The target was an acylphosphatase from Gammaproteobacteria, a small enzyme that hydrolyses acyl phosphates. Its binding site combined the face of a helix with neighbouring loops, and the binder was a nanobody of 123 residues.

Target sequence: MKKIQVKVNGKVQGVWFRQSTKQVAQELGIVGYAHNLPDSSVDVVAIGEEESIRQLIHFLEKGPELALVTGITISDYHGAGFTSFTTD

Starting nanobody sequence: QVQLQESGGGLVQAGGSLRLSCTTSGLTSGNIAYSWFRQAPGEEREFVGAIDSIDDDTDYADSVKGRFTISRDNAKNTFYLQMNSLKTEDTAVYYCAAAELSRLLGPLVFEYWGQGTQVTVSS

A model of the two together, with the target as the first chain:
Amino acid sequence: MKKIQVKVNGKVQGVWFRQSTKQVAQELGIVGYAHNLPDSSVDVVAIGEEESIRQLIHFLEKGPELALVTGITISDYHGAGFTSFTTD
Amino acid sequence: QVQLQESGGGLVQAGGSLRLSCTTSGLTSGNIAYSWFRQAPGEEREFVGAIDSIDDDTDYADSVKGRFTISRDNAKNTFYLQMNSLKTEDTAVYYCAAAELSRLLGPLVFEYWGQGTQVTVSS
């Protein structure tokens, strides 16, 4: 199991980004969350199999059609586990 | 064979409310993102908001958050845009659109579109 935290920068709030991330994560069997941050970025925590996490990262680099991702920052996640993938 | 049809547009005074409807047919996936877009003359099409078919999760553009609400009636194959506290800058042609979520492992694409309904907000 791989555990990551990703900060996603760009035009990424109010563009279906968190919901698209949740939908991709659920399809891949990934648990965690996607939350809007006050600085207009999105905070994503993802726990899953390594290949699934690689696919999620690929999605996060692009986002849905409406989003404009200008960059992502990936770090290891060391916090509590999850039973599902949620927004908010 | 997928069809989306908007209704409920019209003329309303600023501060007023209006509800748009989008009737859908021919969608076979149980996993859909239902959305509203708008376009004012001479402007690019703008995302208004969307609701998913699984758990009714919603997201809205900042320009409408707190004023507009999207909901669904699955029994009627219809989703709605409730517009409250309307402003003259909300004047636009409103489109409903849909994306089938089986395409989410690739780019999210709103493939299906209605014809549009005019909403005009007078001062």
């Amino acid at each position: 199991m791989k555990k990551i935290q990703v900060k996603v920068n760009g035009k990424v709030q109010g563009v279906w980004f968190r919901q698209s991330t949740k939908q991709v994560a659920q399809e891949l069997g990934i648990v965690g969350y996607a939350h809007n941050l006050p600085d207009s970025s999105v905070d994503v925590v993802a726990i899953g199999e390594e290949e699934s996490i690689r696919q999620l990262i690929h999605f996060l680099e692009k986002g849905p059609e409406l989003a404009l991702v200008t960059g992502i920052t990936i770090s290891d996640y060391h916090g509590a586990g999850f039973t599902s993938f949620t927004t908010d | 064979q997928v069809q989306l049809q908007e209704s409920g547009g019209g003329l309303v005074q600023a501060g007023g409310s209006l509800r748009l409807s989008c009737t859908t047919s021919g969608l076979t996936s149980g996993n859909i993102a239902y959305s509203w877009f708008r376009q004012a003359p001479g402007e690019e099409r703008e995302f208004v908001g969307a609701i998913d078919s699984i758990d009714d999760d919603t997201d809205y553009a900042d320009s409408v958050k707190g004023r507009f609400t999207i909901s669904r009636d699955n029994a009627k194959n219809t989703f709605y845009l409730q517009m409250n506290s309307l402003k003259t800058e909300d004047t636009a042609v409103y489109y409903c659109a849909a994306a089938e979520l089986s395409r989410l492992l690739g780019p999210l694409v709103f493939e299906y579109w209605g014809q549009g309904t005019q909403v005009t907000v007078s001062s």

All structures and binding changes described here were computed predictions, and none was measured. Residues are numbered sequentially along each chain, without an antibody numbering scheme.

In the starting complex, the target's W16 lay against the binder's A33 in CDR1 and A50, D52 and D59 in CDR2. Aspartates of CDR2 paired with the target's R18 and K22, while the binder's F37, F47 and F110 gathered around the target's L66. Each variant was made from the working design, meaning the best sequence so far, and compared with it.

## Variant 1

With A50I in CDR2 and L104F in CDR3, predicted binding weakened sharply. A50 had rested against the target's W16, whereas L104 had no stable contact. The variant could not be placed reliably, so its new contacts were unknown. A branched isoleucine may have crowded the tryptophan where a methyl group had fitted, although the effects of the swaps could not be separated. The starting sequence remained the working design.

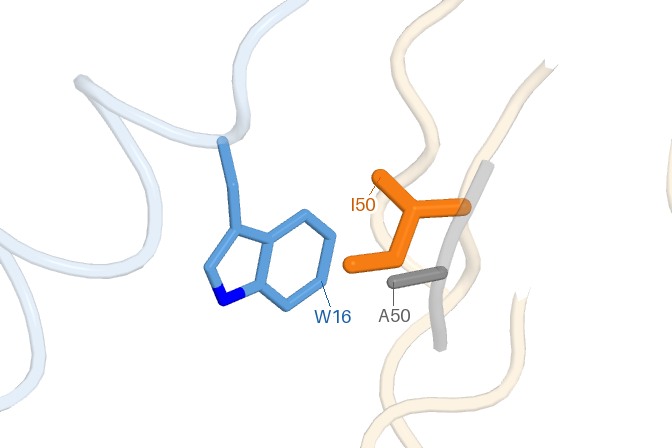
The A50I swap beside the target's W16, with the old side chain in gray, the new one in orange and the target in blue. Each close-up shows one of several predicted models, with close polar atoms joined by dashes; the text counts only contacts that most of the models share.

## Variant 2

Calculations indicated that D52S and D57K, both in CDR2, disfavored complex formation. Each aspartate had formed a salt bridge with the target's K22. D52 had also touched the target's W16, and D57 had met its Q19 and hydrogen-bonded to its T87. No dependable structure emerged, but removing one negative charge and reversing another probably made the loop a poorer partner for the lysine. Neither swap was kept.

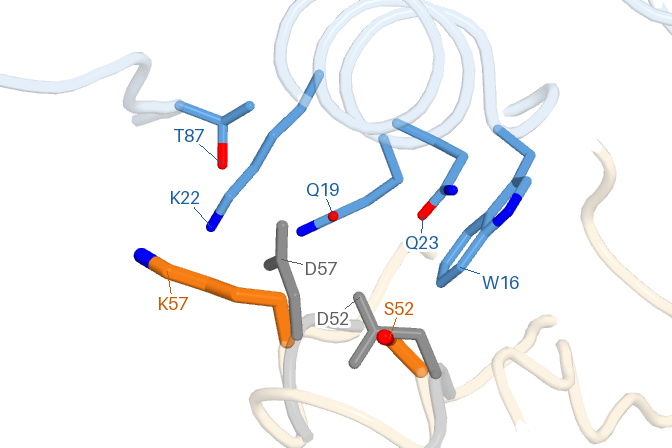
D52S and D57K near the target's W16, Q19, K22 and T87.

## Variant 3

The variant carrying D52K and D55F in CDR2 was predicted to bind far less tightly than the working design. Both original residues had paired with the target's K22, and the new binding geometry was uncertain. Lysine would bring like charges together, while phenylalanine could offer no salt bridge, so an electrostatic penalty was plausible. The pair was discarded.

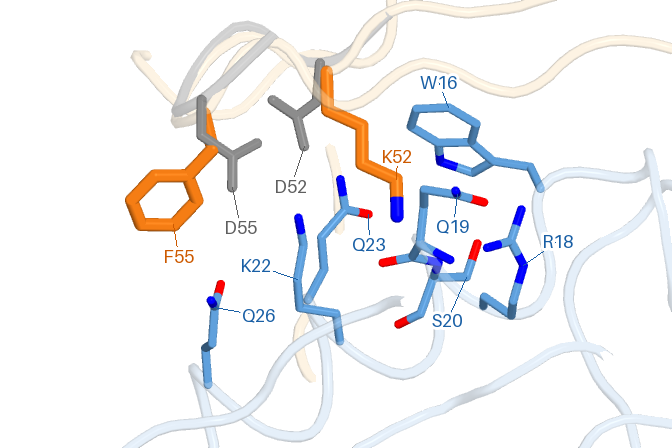
D52K and D55F laid onto the earlier design's pose, near the target's W16, Q19, K22 and Q23.

## Variant 4

The modelled complex with E100N and L101M in CDR3 was much tighter than that of the working design. Position 100 made no lasting target contact before or after. L101 had lain against the target's Q23, and M101 kept that contact while also reaching W16.

Methionine is longer and more flexible than leucine, and its polarizable sulfur sits well against aromatic rings. That offered a likely explanation, though removing the charge at position 100 may also have helped. Both swaps entered the working design.

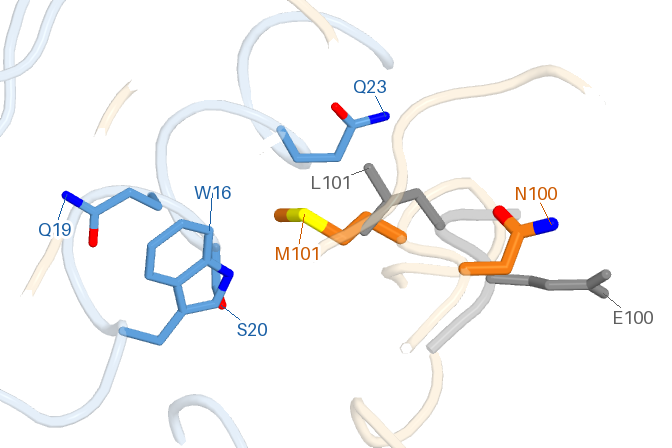
E100N and L101M with the target's W16, Q19, S20 and Q23.

## Variant 5

Computed binding strength for D57R in CDR2, combined with L104D, L105K and F110W in CDR3, seemed far lower than for the working design. D57 had engaged the target's Q19, K22 and T87, and L104 by now lay against its E27. L105 had only grazed the target's V24 and Q55, as F110 had its E65 and L66.

The new contacts were unresolved. Arginine near K22 and aspartate near E27 could each have been repelled, and the variant was set aside.

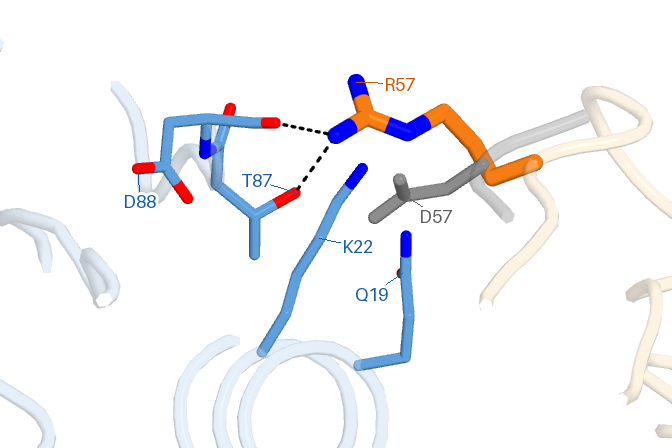
D57R beside the target's Q19, K22, T87 and D88.

## Variant 6

With A50E in CDR2 and L104K in CDR3, predicted binding fell steeply. The old side chains had touched the target's W16 and E27, respectively, and the new ones could not be located with confidence. Lysine might in principle have complemented E27, but any such gain was perhaps outweighed by the cost of burying a larger, charged glutamate against W16. The working design stayed as it was.

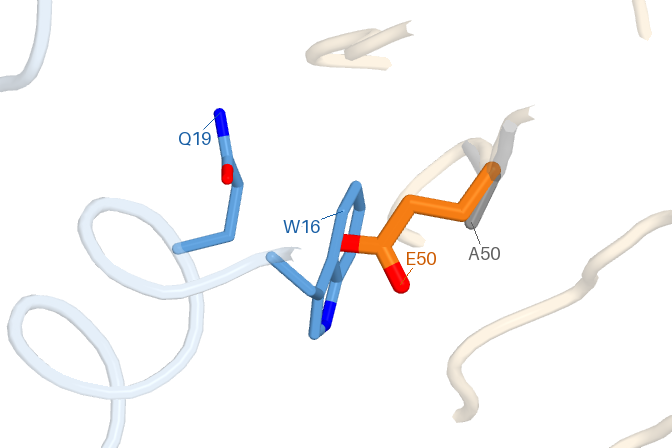
A50E superimposed on the earlier design's pose, beside the target's W16 and Q19.

## Variant 7

Calculations indicated that D59W in CDR2, with L104N, L105R and F110W in CDR3, strongly disfavored complex formation. D59 had nestled against the target's G14, W16 and Q19, hydrogen-bonded to the backbone of V15 and W16, and formed a salt bridge with R18. Of the CDR3 residues, L104 had rested on the target's E27, while the others made only glancing contacts.

No reliable arrangement was found. Tryptophan cannot reproduce the polar interactions of a carboxylate, which made D59W the leading suspect. All four swaps were dropped.

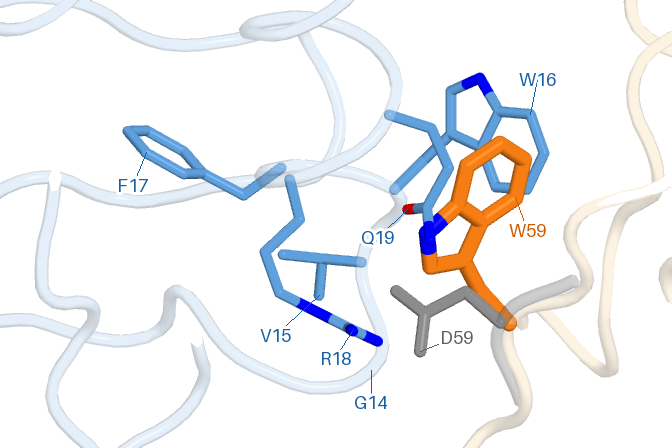
D59W laid onto the earlier design's pose, along the target's G14 to Q19.

## Variant 8

The variant with A33S in CDR1 and M101L in CDR3 was expected to bind much less tightly than the working design. A33 and M101 had both touched the target's W16, with M101 also meeting Q23, but the variant's placement was unclear. Serine put a hydroxyl where a nonpolar methyl had met the ring, and leucine had not reached W16 in the starting complex. Either change could have loosened the fit, and neither was retained.

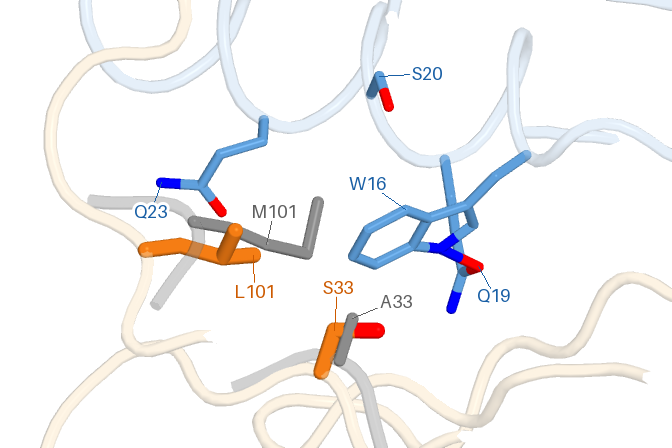
A33S and M101L near the target's W16, Q19, S20 and Q23.

## Variant 9

The modelled complex with A50I, D52N and D59L in CDR2 and L105V in CDR3 was far weaker than that of the working design. The CDR2 residues had all bordered the target's W16, with D52 also pairing with K22 and D59 with R18. L105 had been peripheral. No trustworthy structure was obtained, but lost charge pairing and crowding of the tryptophan were both plausible causes. The swaps were abandoned.

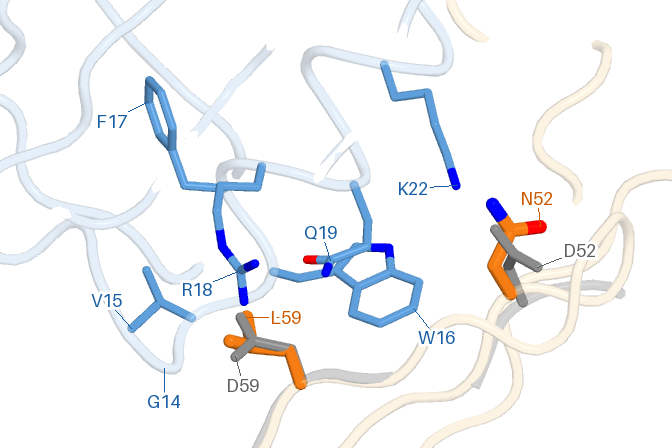
D52N and D59L overlaid on the earlier design's pose, near the target's V15, W16, R18 and K22.

## Variant 10

Predicted binding strength for D59E in CDR2, with M101L, R103L and L108F in CDR3, seemed much lower than for the working design. D59 had joined the target's R18 and the backbone just before it. M101 had touched the target's W16 and Q23, L108 its W16 and P64, and R103 had brushed its E27.

The variant had no well-defined position. Glutamate kept the charge at position 59, but its extra methylene could have misaligned the backbone hydrogen bonds. Altered packing around W16 was an equally possible cause, and nothing was carried forward.

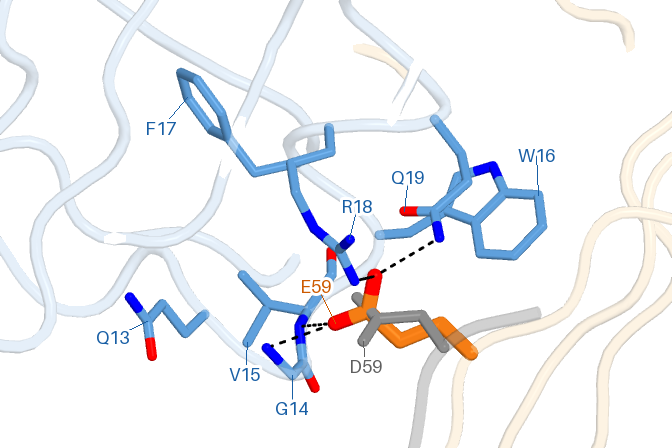
D59E alongside the target's Q13 to Q19.

## Variant 11

With A33S in CDR1 and D55N in CDR2, computed binding weakened greatly. A33 had met the target's W16, and D55 had formed a salt bridge with its K22. The replacement contacts could not be established. Both swaps nearly preserved size, which pointed toward added polarity beside the ring or lost charge beside the lysine. The working design kept A33 and D55.

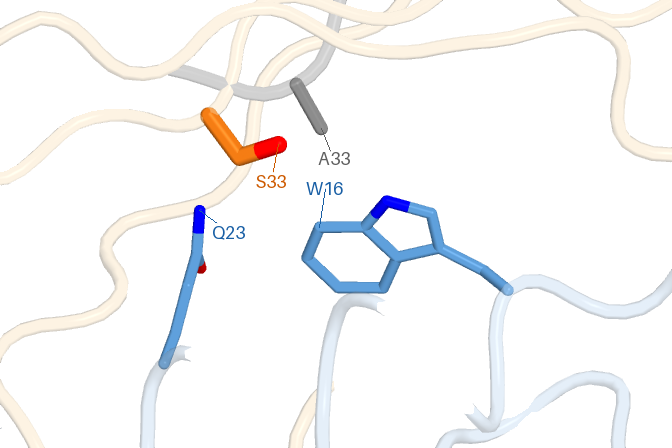
A33S beside the target's W16 and Q23.

## Variant 12

Calculations indicated that D52N and D55T in CDR2 markedly disfavored complex formation. N52 still lay against the target's W16, but its salt bridge to K22 was gone, and T55 merely skimmed that lysine. The unchanged binder residue D57 also lost its hydrogen bond to the target's T87. Because the tryptophan contact survived, the result suggested that the acidic cluster contributed through charge as well as shape. The variant was not adopted.

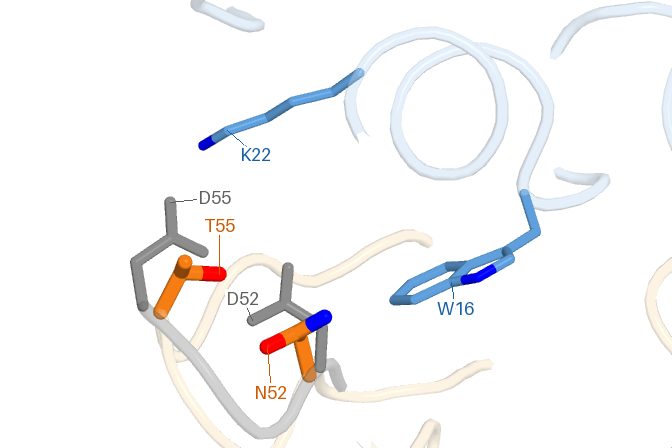
D52N and D55T with the target's W16 and K22.

## Variant 13

The variant combining N31Q in CDR1, D57T and D59I in CDR2, and F110S in CDR3 was predicted to bind far less tightly than the working design. N31 had hydrogen-bonded to the target's Q23, D57 and D59 had paired with its K22 and R18, and F110 had lightly touched its E65 and L66. The new interface remained uncertain. Neutralizing partners of both basic residues seemed the likeliest cost, and the set was discarded.

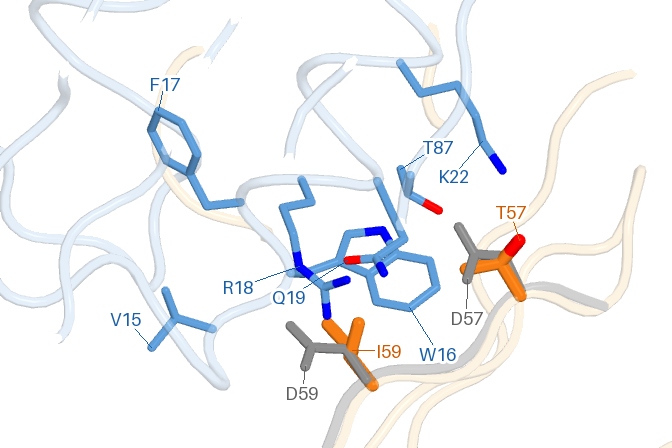
D57T and D59I laid onto the earlier design's pose, near the target's W16, R18, Q19, K22 and T87.

## Variant 14

The modelled complex with D59F in CDR2 and L108K in CDR3 was much weaker than that of the working design. No convincing binding geometry emerged. Phenylalanine could replace neither the salt bridge from D59 to the target's R18 nor its backbone hydrogen bonds, and lysine brought charge to a position that had faced the target's nonpolar W16 and P64. Either mismatch might have been enough, and both swaps were left behind.

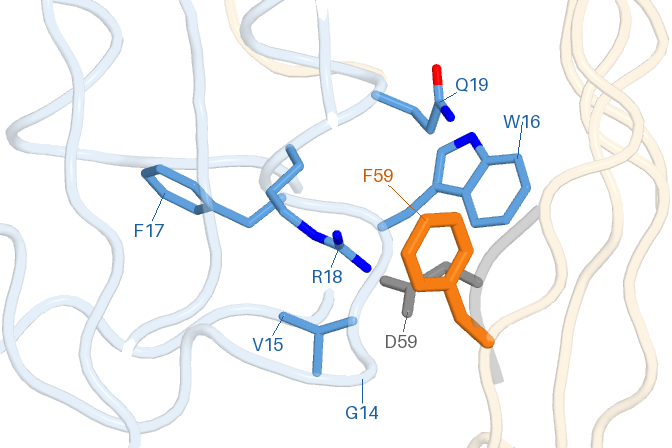
D59F beside the target's G14 to Q19.

## Variant 15

Computed binding strength for I54T in CDR2, with P107G, L108M and V109T in CDR3, seemed higher than for the working design. Positions 54 and 107 had no persistent target contact in either form, and T109 grazed the target's E65 as valine had. M108 stayed against the target's W16 but left P64, while the binder's D52 lost its salt bridge to K22.

These contacts did not explain the gain. Replacing proline with glycine may have let CDR3 settle more comfortably, but no swap was tested alone. All four passed into the working design.

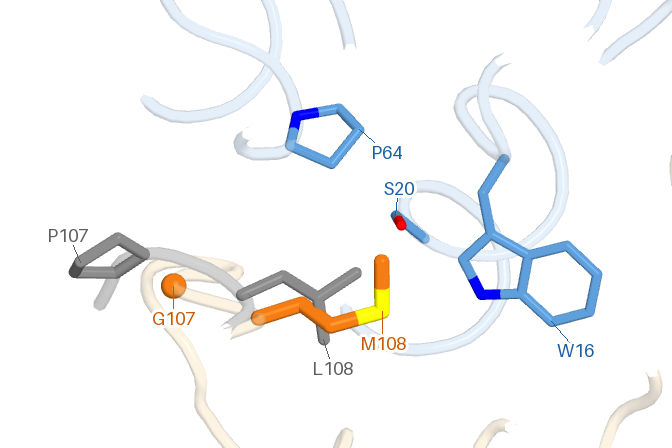
P107G and L108M near the target's W16, S20 and P64.

## Variant 16

With D52Y in CDR2 and M108F in CDR3, predicted binding weakened. Both old residues had touched the target's W16. Y52 kept that contact, added a hydrogen bond to it and reached Q23. F108 spread across the target's W16, S20, V24 and F59, and formed a main-chain hydrogen bond with E65.

The nanobody also shifted. Its framework E44 gained a salt bridge with the target's K11, its F47 exchanged packing against G14 for a backbone hydrogen bond, and its N31 lost hold of Q23. The larger rings may have won their contacts at the expense of the overall fit, and they were not kept.

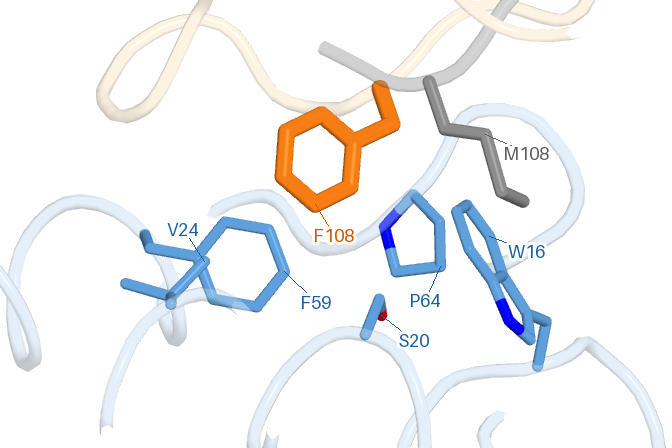
M108F among the target's W16, S20, V24, F59 and P64.

## Variant 17

Calculations indicated that A50I in CDR2 and F110L in CDR3 heavily disfavored complex formation. A50 had adjoined the target's W16, and F110 had rested on its L66. The variant could not be positioned reliably. Crowding at position 50 was consistent with every larger residue tried there, though losing the aromatic ring beside L66 may also have mattered. The working design was unchanged.

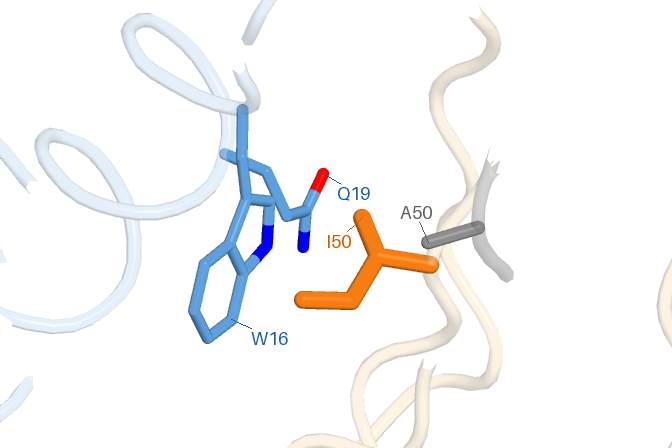
A50I next to the target's W16 and Q19.

## Variant 18

The variant with D57Q and T58F in CDR2 and M101F and G106I in CDR3 was expected to bind far less tightly than the working design. D57 had paired with the target's K22 and hydrogen-bonded to Q19 and T87, and T58 had made a backbone hydrogen bond to Q19. M101 had met the target's W16 and Q23, while G106 had skimmed its V24, F59 and P64. With the new contacts undetermined, lost charge and added bulk were both reasonable explanations. None of the swaps was retained.

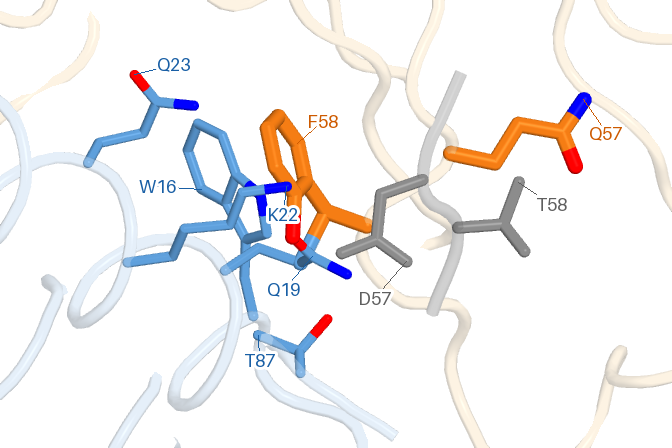
D57Q and T58F near the target's W16, Q19, K22 and T87.

## Variant 19

The modelled complex with D56G in CDR2 and A99M in CDR3 was tighter than that of the working design. Position 56 had no stable target contact before or after, and M99 just reached the target's W16, which alanine had not. Elsewhere, the binder's M108 came to rest against the target's S20 and Q23, and T109 settled onto E65. The benefit may therefore have been indirect, arising from a better seated CDR3, but it could not be assigned to either swap. Both were kept.

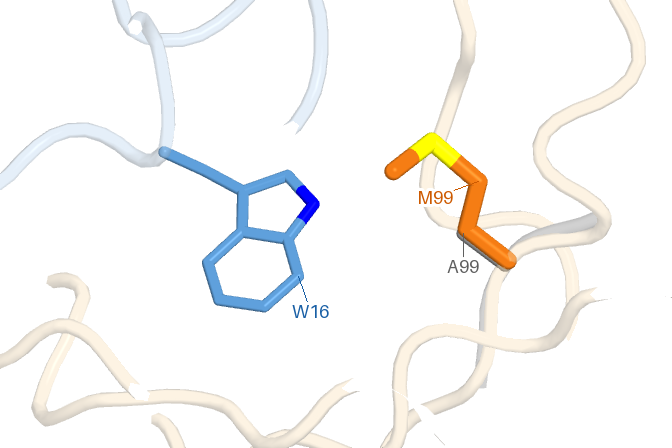
A99M beside the target's W16.

## The resulting design

Variant 19 was the best design overall, with predicted binding far stronger than at the start. It carried I54T, D56G, A99M, E100N, L101M, P107G, L108M and V109T.

Final nanobody sequence: QVQLQESGGGLVQAGGSLRLSCTTSGLTSGNIAYSWFRQAPGEEREFVGAIDSTDGDTDYADSVKGRFTISRDNAKNTFYLQMNSLKTEDTAVYYCAAMNMSRLLGGMTFEYWGQGTQVTVSS

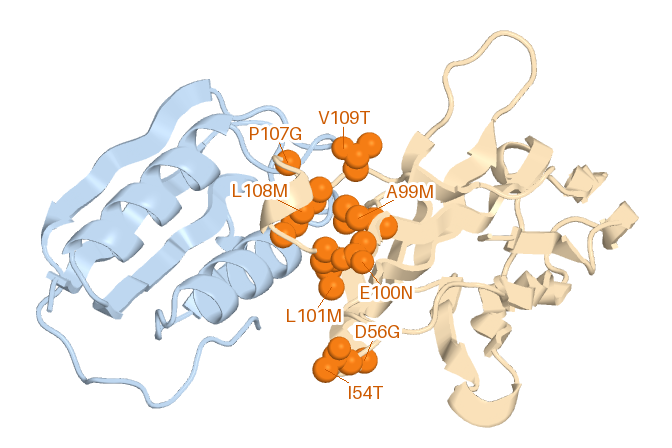
The whole final complex, with the target in pale blue, the binder in pale orange and side chains that differ from the start as orange spheres.

## What the predictions favored

The predictions favored a close fit around the target's W16, with small alanines at binder positions 33 and 50 and a flexible methionine at 101. Beside these, they favored an acidic CDR2: D59 for the target's R18 and adjacent backbone, D57 for its Q19, K22 and T87, and D55 for K22. D52 remained against W16, and every variant replacing it fared worse, although its salt bridge was absent from the best design.

Around that centre, the binder's F37, F47 and F110 supplied aromatic surfaces for the target's L66. Binder N31 and M108 met the target's Q23, R103 met E27, and T109 met E65. Each improvement included a new methionine in CDR3 together with changes at positions outside the contact surface, so the evidence supported these combinations rather than any single swap.

On the same terms, the predictions argued against neutralizing or reversing the aspartates facing the target's R18 and K22, enlarging binder position 50, adding polarity at 33 or charge at 108, and placing bulky aromatic rings around the target's W16, even where they made new contacts.